The target was Replication factor A protein 3 from the unclassified Closterium peracerosum-strigosum-littorale complex.

Target sequence: MDLSDPSPMVNGEQMRRFVGRKIRTVLRVVRVDPGVITAQTCDNATVTVRAVARSPWDDSQFVEVIGVPENDTTIREESSTAFGNNFDQGNYNQLCTLVHGEFHSLFLPS

Starting binder sequence: MDEAEEAMELIDLLIDFLKNIKDPNSGPLIKKLKEKKKEMESSEDEEEKKDIVKEVVRGFLKYLNLKKDDN

Nothing was tested at the bench, so all structures and effects on binding here are computed predictions.

## Step 1: Phe17Trp

Phe17Trp, in helix 1 of the binder, gave a large predicted loss in binding. The phenylalanine had nestled among the target's Phe83, Phe87, Tyr92 and Leu95, whereas the tryptophan variant could not be placed reliably on the target. The larger double ring may not have fitted this hydrophobic pocket, and the starting design was kept.

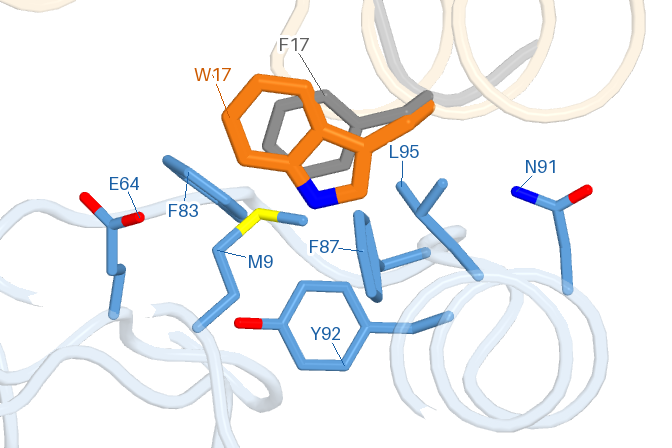
Phe17Trp overlaid on the earlier pose near target Phe83, Phe87, Tyr92 and Leu95, with the old side chain gray, the new one orange and target residues blue. Throughout, dashed lines are the polar contacts of just the one model drawn; the description keeps to bonds found in a majority of the models.

## Step 2: Glu3Gln

Glu3Gln left predicted binding about the same. Near the start of helix 1, the glutamate had sat close to another negative charge, the target's Glu102, which the neutral glutamine only grazed. Any repulsion there was probably mild, as it often is between exposed side chains that can move apart. Glu3 stayed.

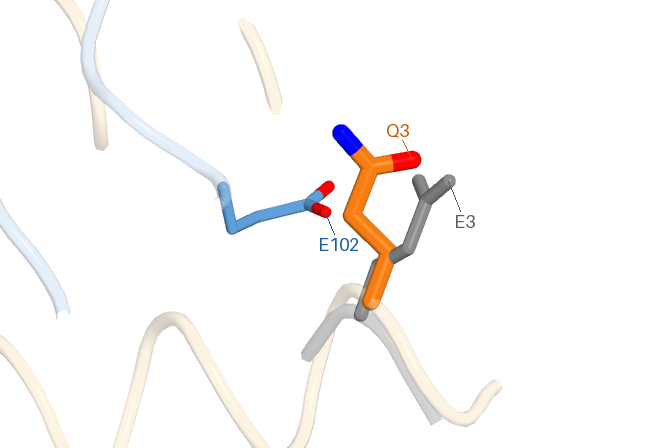
Glu3Gln beside the target's Glu102.

## Step 3: Ile21Tyr

Ile21Tyr was predicted to strengthen binding. From the loop after helix 1, isoleucine had touched only the target's Phe83. Tyrosine kept that contact, lay against target Glu64 and formed hydrogen bonds with both Glu64 and Arg24. A ring tipped with a hydroxyl seemed well suited to this border between hydrophobic and charged surface.

Nearby, binder Phe17 exchanged target Phe87 for Met9, and binder Glu9 gained a hydrogen bond to target Gln94. This became the best design so far.

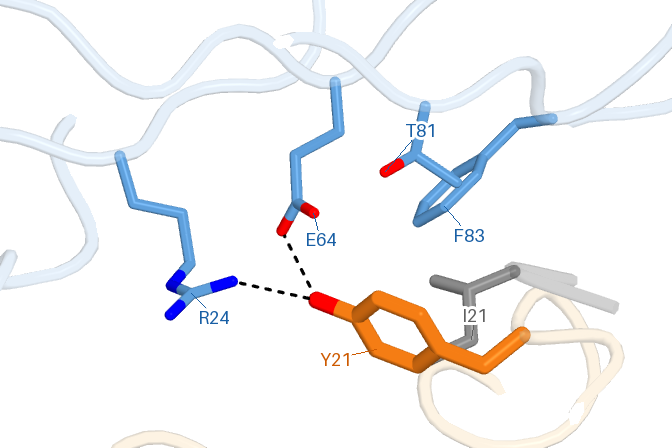
Ile21Tyr with target Arg24, Glu64, Thr81 and Phe83, the old binder overlaid on the new pose.

## Step 4: Asp16Thr

A large predicted loss followed Asp16Thr, and the mutation was dropped. The aspartate, in helix 1, had only brushed the target's Asn91, yet with threonine there was no dependable model of the complex. So faint a contact did not explain a loss of this size.

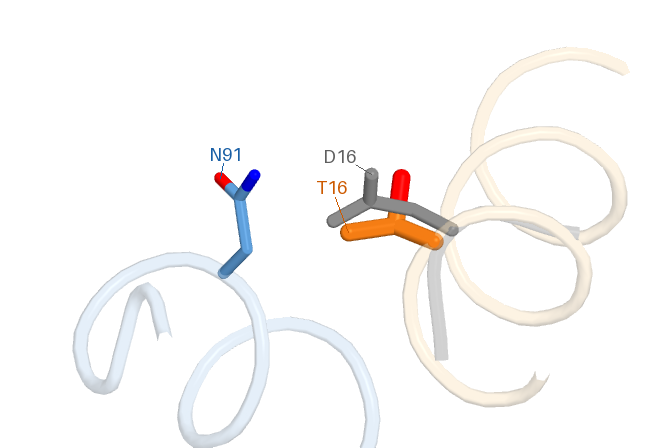
Asp16Thr overlaid on the earlier pose next to target Asn91.

## Step 5: Asn20Pro + Val57Met

Together, Asn20Pro + Val57Met were predicted to weaken binding. Both positions kept their target partners: Phe83 and Phe87 for residue 20 at the end of helix 1, and Leu106 and Phe107 for residue 57 in helix 3. Binder Asp16 gained a hydrogen bond to target Asn91, but binder Leu10 and Phe60 lost touch with target Phe107.

The longer methionine may have crowded its neighbors, or proline may have strained the helix end. The two effects could not be separated, and neither mutation was kept.

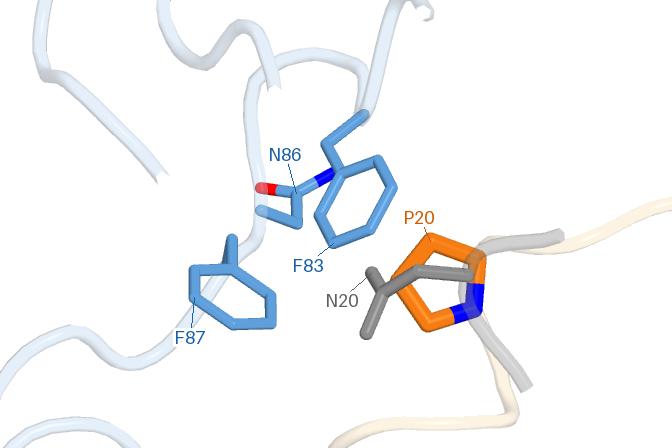
Asn20Pro with target Phe83, Asn86 and Phe87.

## Step 6: Val53Lys

Val53Lys was predicted to weaken binding greatly. The valine, in helix 3, had rested on the target's Phe103. Lysine formed a salt bridge with target Glu102 instead, the binder shifted, and its Glu6 and Ala7 also came away from Phe103. The new charge pair apparently could not make up for uncovering that aromatic ring, so Val53 was retained.

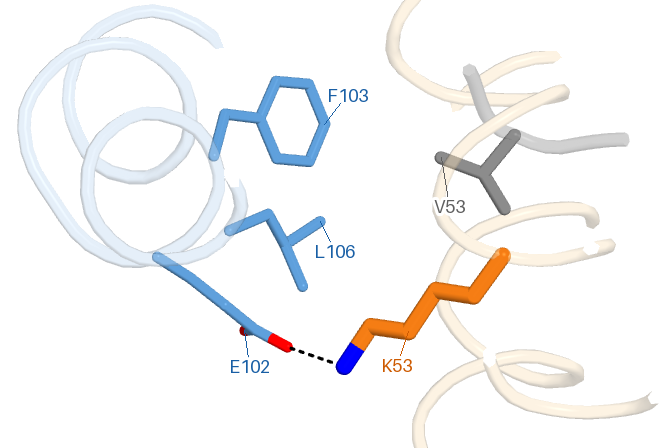
Val53Lys with target Glu102, Phe103 and Leu106.

## Step 7: Leu13Val

The conservative-looking Leu13Val brought a large predicted loss and was set aside. From helix 1, leucine had lain along Asn91, Gln94 and Leu95 of a target helix. With valine, the binder's position became uncertain. Valine is shorter and branches next to the backbone, so it may have been unable to fill the same space.

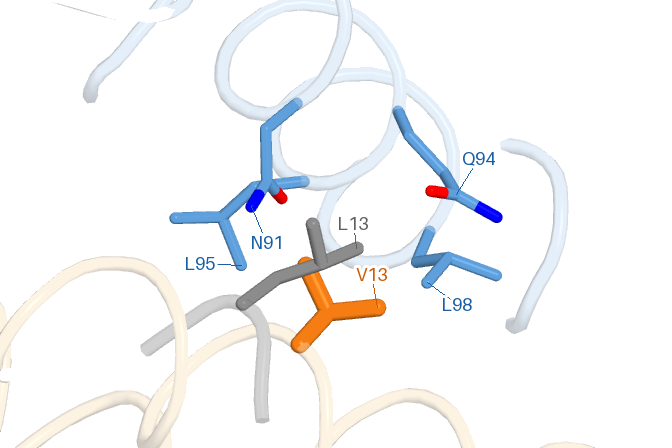
Leu13Val with target Asn91, Gln94, Leu95 and Leu98.

## Step 8: Phe17Asn

For Phe17Asn, the prediction was a large loss, with no trustworthy bound structure. In the best design so far, this helix 1 phenylalanine touched the target's Met9, Phe83, Tyr92 and Leu95. A small polar amide would fill that hydrophobic pocket poorly. Since the larger tryptophan had also fared badly, the site appeared to select for both size and chemistry. Phe17 stayed.

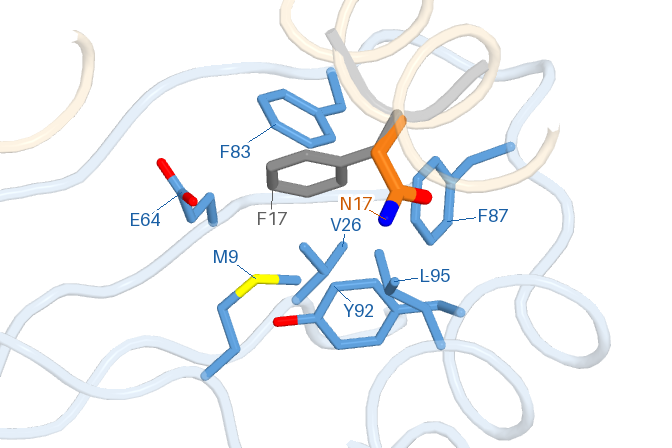
Phe17Asn overlaid on the earlier pose among target Met9, Phe83, Tyr92 and Leu95.

## Step 9: Leu13His + Tyr21Trp

Leu13His + Tyr21Trp was predicted to weaken binding sharply, and the complex could not be modelled with any certainty. Histidine put a polar ring where the helix 1 leucine had met target Asn91, Gln94 and Leu95. In the loop, tryptophan lacked the hydroxyl that tyrosine could offer target Arg24 and Glu64. Either change could have been responsible, and both were discarded.

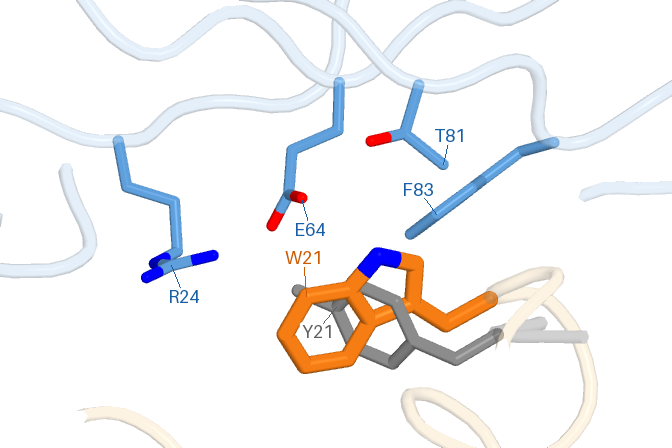
Tyr21Trp overlaid on the earlier pose with target Arg24, Glu64, Thr81 and Phe83.

## Step 10: Lys68Glu

The charge reversal Lys68Glu produced a predicted gain. Late in helix 3, lysine had sat near the like-charged Lys22 of the target. Glutamate made a salt bridge with target Arg24, formed hydrogen bonds with the side chain and backbone of Ser7, and touched Pro6 and Ile66.

Binder Leu61 and Leu64 also reached target Pro6, although Leu64 lost a backbone hydrogen bond to Arg24. An acid evidently suited this basic patch, and Glu68 joined Tyr21 in the best design so far.

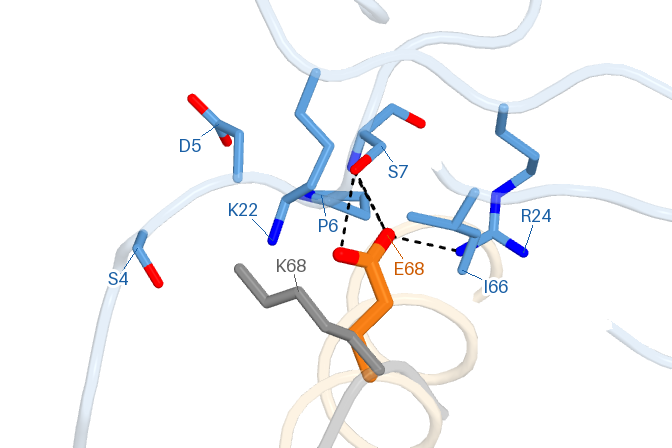
Lys68Glu with target Pro6, Ser7, Lys22, Arg24 and Ile66.

## Step 11: Leu61Trp

With Leu61Trp came a large predicted loss. Tryptophan touched the target's Pro6 and Phe107 from helix 3, just as leucine had, so the contacts offered no clear explanation. The extra bulk found no new partner and may simply have been hard to accommodate. Leu61 was kept.

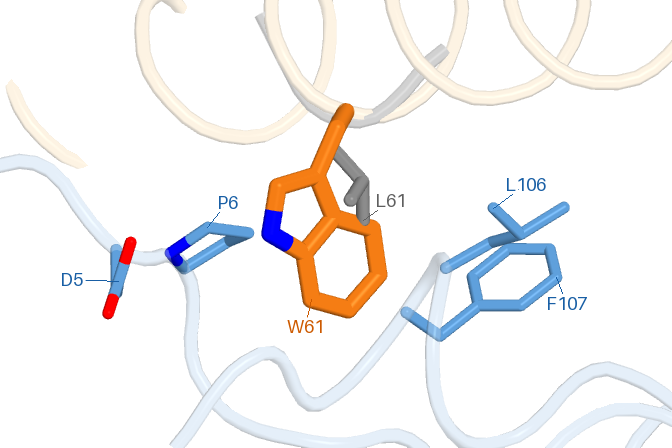
Leu61Trp with target Asp5, Pro6, Leu106 and Phe107.

## Step 12: Leu13Phe

Leu13Phe was predicted to weaken binding substantially and was not adopted. The ring kept contact with target Asn91 but left Gln94 and Leu95 for Phe87, Asp88 and Tyr92. The whole binder moved, and its Glu6 lost target Phe103. With valine too short and phenylalanine apparently too bulky, this helix 1 site seemed to need leucine's particular shape.

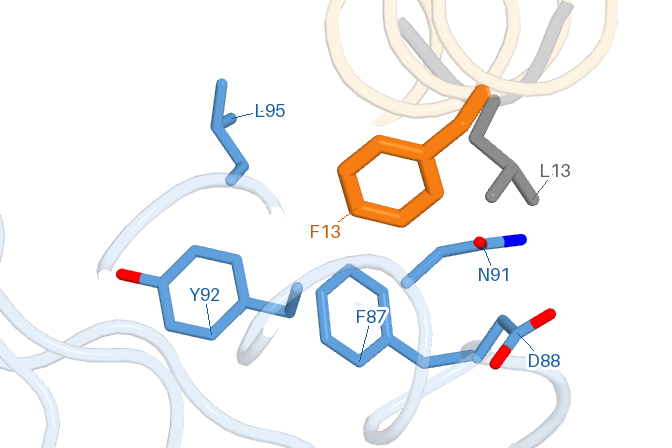
Leu13Phe with target Phe87, Asp88, Asn91, Tyr92 and Leu95, the old binder overlaid on the new pose.

## Step 13: Glu39Gln + Val53Ile

Predicted binding was essentially unchanged by Glu39Gln + Val53Ile. Residue 39, in helix 2, had no consistent contact with the target in either form. In helix 3, isoleucine rested on target Phe103 as valine had. Unlike the earlier lysine, it preserved a branched hydrophobic side chain there, which probably explained why it was tolerated. The pair was not carried forward.

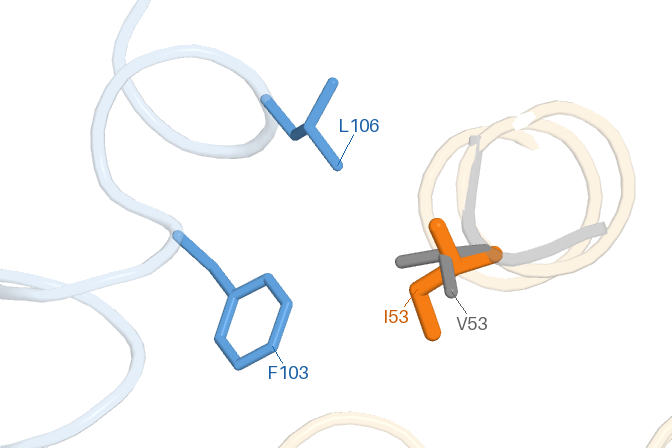
Val53Ile with target Phe103 and Leu106.

## Step 14: Glu68Ile

Glu68Ile led to a large predicted loss. Isoleucine could not reproduce the glutamate's salt bridge to target Arg24 or its hydrogen bonds to Ser7. It ended up against target Phe107 as the binder moved, while binder Glu6 and Ala7 lost target Phe103. This suggested that the polar contacts helped hold the end of helix 3 in place, and Glu68 was retained.

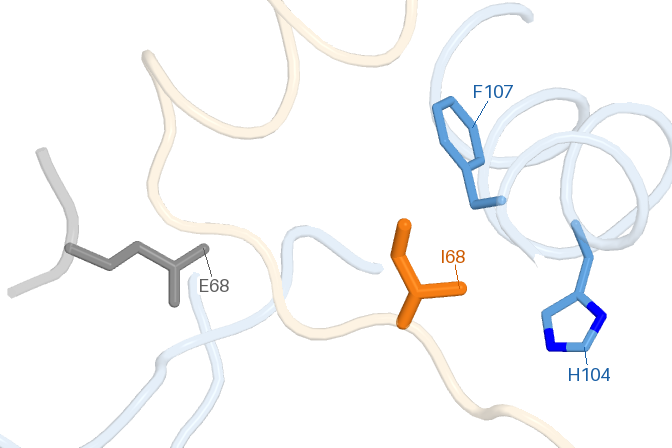
Glu68Ile with target His104 and Phe107, the old binder overlaid on the new pose.

## Step 15: Glu68Asp + Asp69Met

Glu68Asp + Asp69Met made no appreciable difference to predicted binding. The shorter acid kept the salt bridge to target Arg24 and the hydrogen bonds to Ser7, while giving up glutamate's snug fit against Pro6 and Ile66. Next along helix 3, Asp69 had only skimmed target Asp2, and methionine found no lasting partner. The carboxylate at 68 seemed to matter more than its reach. The best design so far was unchanged.

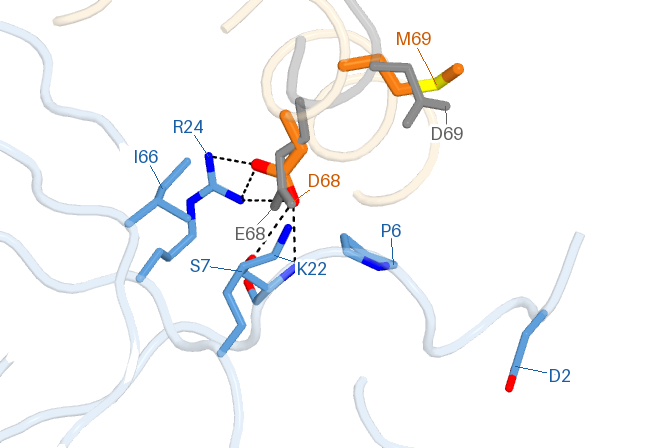
Glu68Asp + Asp69Met with target Asp2, Pro6, Ser7, Lys22, Arg24 and Ile66.

## Step 16: Glu9Leu + Asn65Ala

Glu9Leu + Asn65Ala was predicted to strengthen binding. In helix 1, leucine gave up glutamate's hydrogen bond to target Gln94 but stayed against Leu98, a natural partner for a hydrophobic side chain. In helix 3, alanine kept asparagine's contact with target Pro6. Binder Glu68 added a salt bridge to target Lys22 while sitting less closely against Pro6 and Ser7.

Both new residues also favor helices, which may have helped, but neither was tried alone. Both were carried into the best design so far.

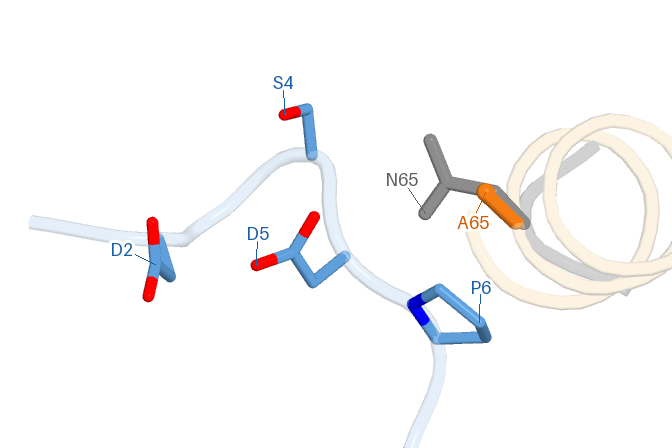
Asn65Ala with target Asp2, Ser4, Asp5 and Pro6.

## Step 17: Ala7Asp + Leu10Trp

A large predicted loss came from Ala7Asp + Leu10Trp, both in helix 1. Alanine had sat against target Phe103, whereas aspartate merely grazed Leu106. Tryptophan kept leucine's contacts with target Leu98 and Phe103 and added Leu95, Val99 and Leu106, but lost Phe107. Binder Leu14 and Phe60 lost Phe107 too.

The big ring may have disturbed this hydrophobic cluster, or the new charge may have been unwelcome in it. Both mutations were dropped.

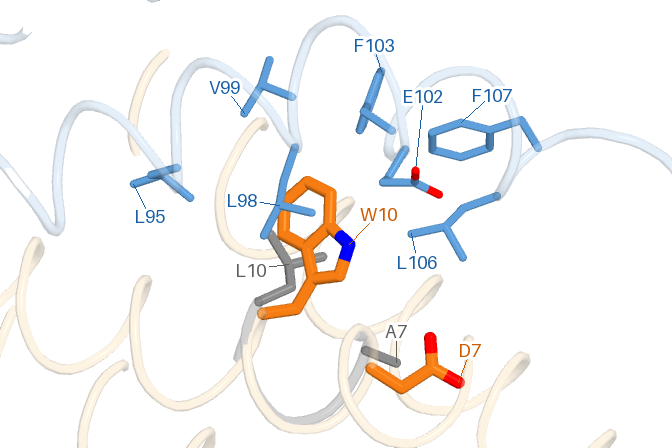
Ala7Asp + Leu10Trp with target Leu95, Leu98, Val99, Phe103, Leu106 and Phe107.

## Step 18: Leu13Trp + Phe17Met

Leu13Trp + Phe17Met was predicted to weaken binding severely. Tryptophan left target Gln94 and Leu95 and lay against Asp88 and Asn91. One turn along helix 1, methionine kept target Phe83 and Tyr92 and reached Phe87, but lost Met9 and Leu95. The binder shifted, separating its Leu9 from target Leu98 and its Leu10 from Phe107.

The shift recalled Leu13Phe, although the methionine's share of the loss was unknown. Neither mutation was kept.

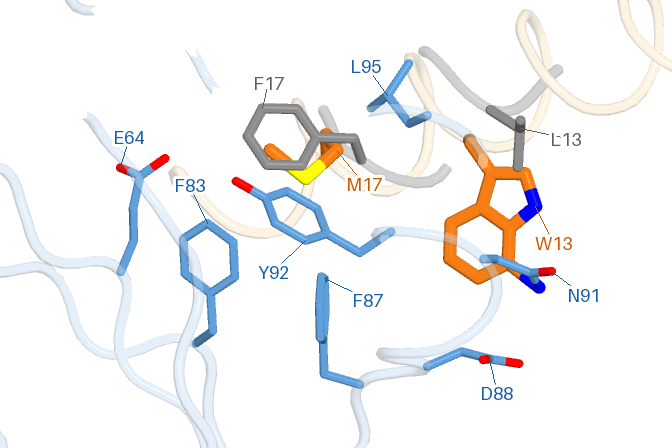
Leu13Trp + Phe17Met with target Phe83, Phe87, Asp88, Asn91, Tyr92 and Leu95.

## Step 19: Leu14Trp

Leu14Trp resulted in a large predicted loss and was not retained. Like leucine, the tryptophan reached from helix 1 to target Leu95 and Phe107, but binder Phe60 lost its contact with Phe107. The larger ring may have crowded a spot where helices 1 and 3 met the target together.

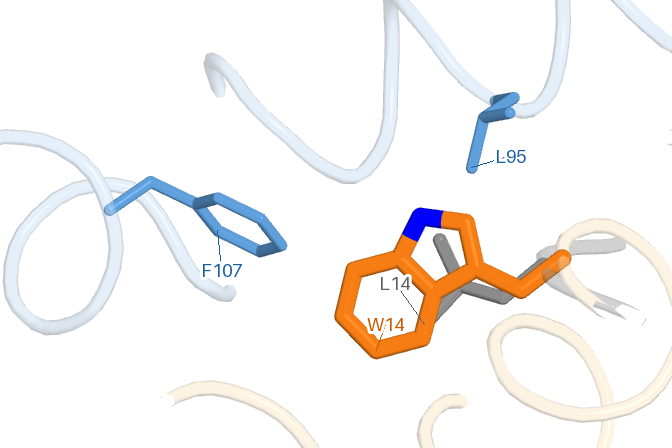
Leu14Trp with target Leu95 and Phe107.

## The resulting design and what the target favored

The best design overall came from step 16 and carried Glu9Leu + Ile21Tyr + Asn65Ala + Lys68Glu. It showed a large predicted gain over the start, and its interface was modelled with confidence.

Final binder sequence: MDEAEEAMLLIDLLIDFLKNYKDPNSGPLIKKLKEKKKEMESSEDEEEKKDIVKEVVRGFLKYLALKEDDN

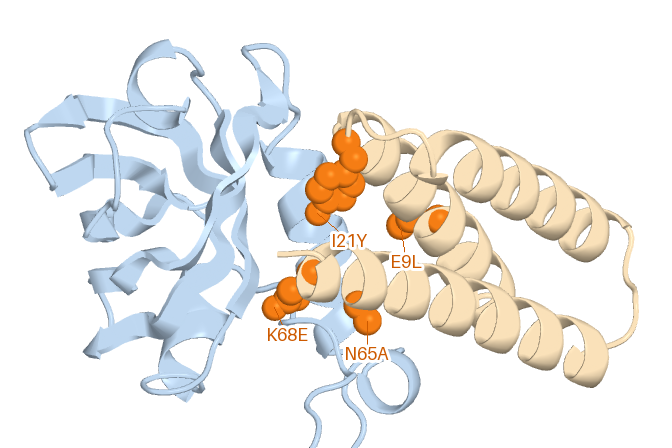
The whole final complex, with the target pale blue, the binder pale orange and the side chains that differ from the start as orange spheres.

The predictions favored a closely fitted hydrophobic core. On helix 1, this meant Leu13 against target Asn91, Gln94 and Leu95, and Phe17 among target Met9, Phe83, Tyr92 and Leu95. Both smaller and larger replacements brought large predicted losses at these positions. Binder Ala7, Leu10, Leu14, Val53, Val57, Phe60 and Leu61 covered the target's Phe103, Leu106 and Phe107 between them, with isoleucine tolerated at 53.

The clearest predicted gains came from polar groups matched to the edges of that core. Position 21 favored tyrosine, touching target Phe83 and forming hydrogen bonds with Arg24 and Glu64. Position 68 favored an acid, glutamate or apparently aspartate, facing target Ser7 and Arg24. Leu9 and Ala65 were favored as a pair.

The predictions argued against extra bulk in the core, where every variant with a new tryptophan fared badly. They also disfavored lysine at 53, even with its salt bridge, a basic or hydrophobic side chain at 68, and threonine in place of Asp16, despite that residue's slight contact with the target.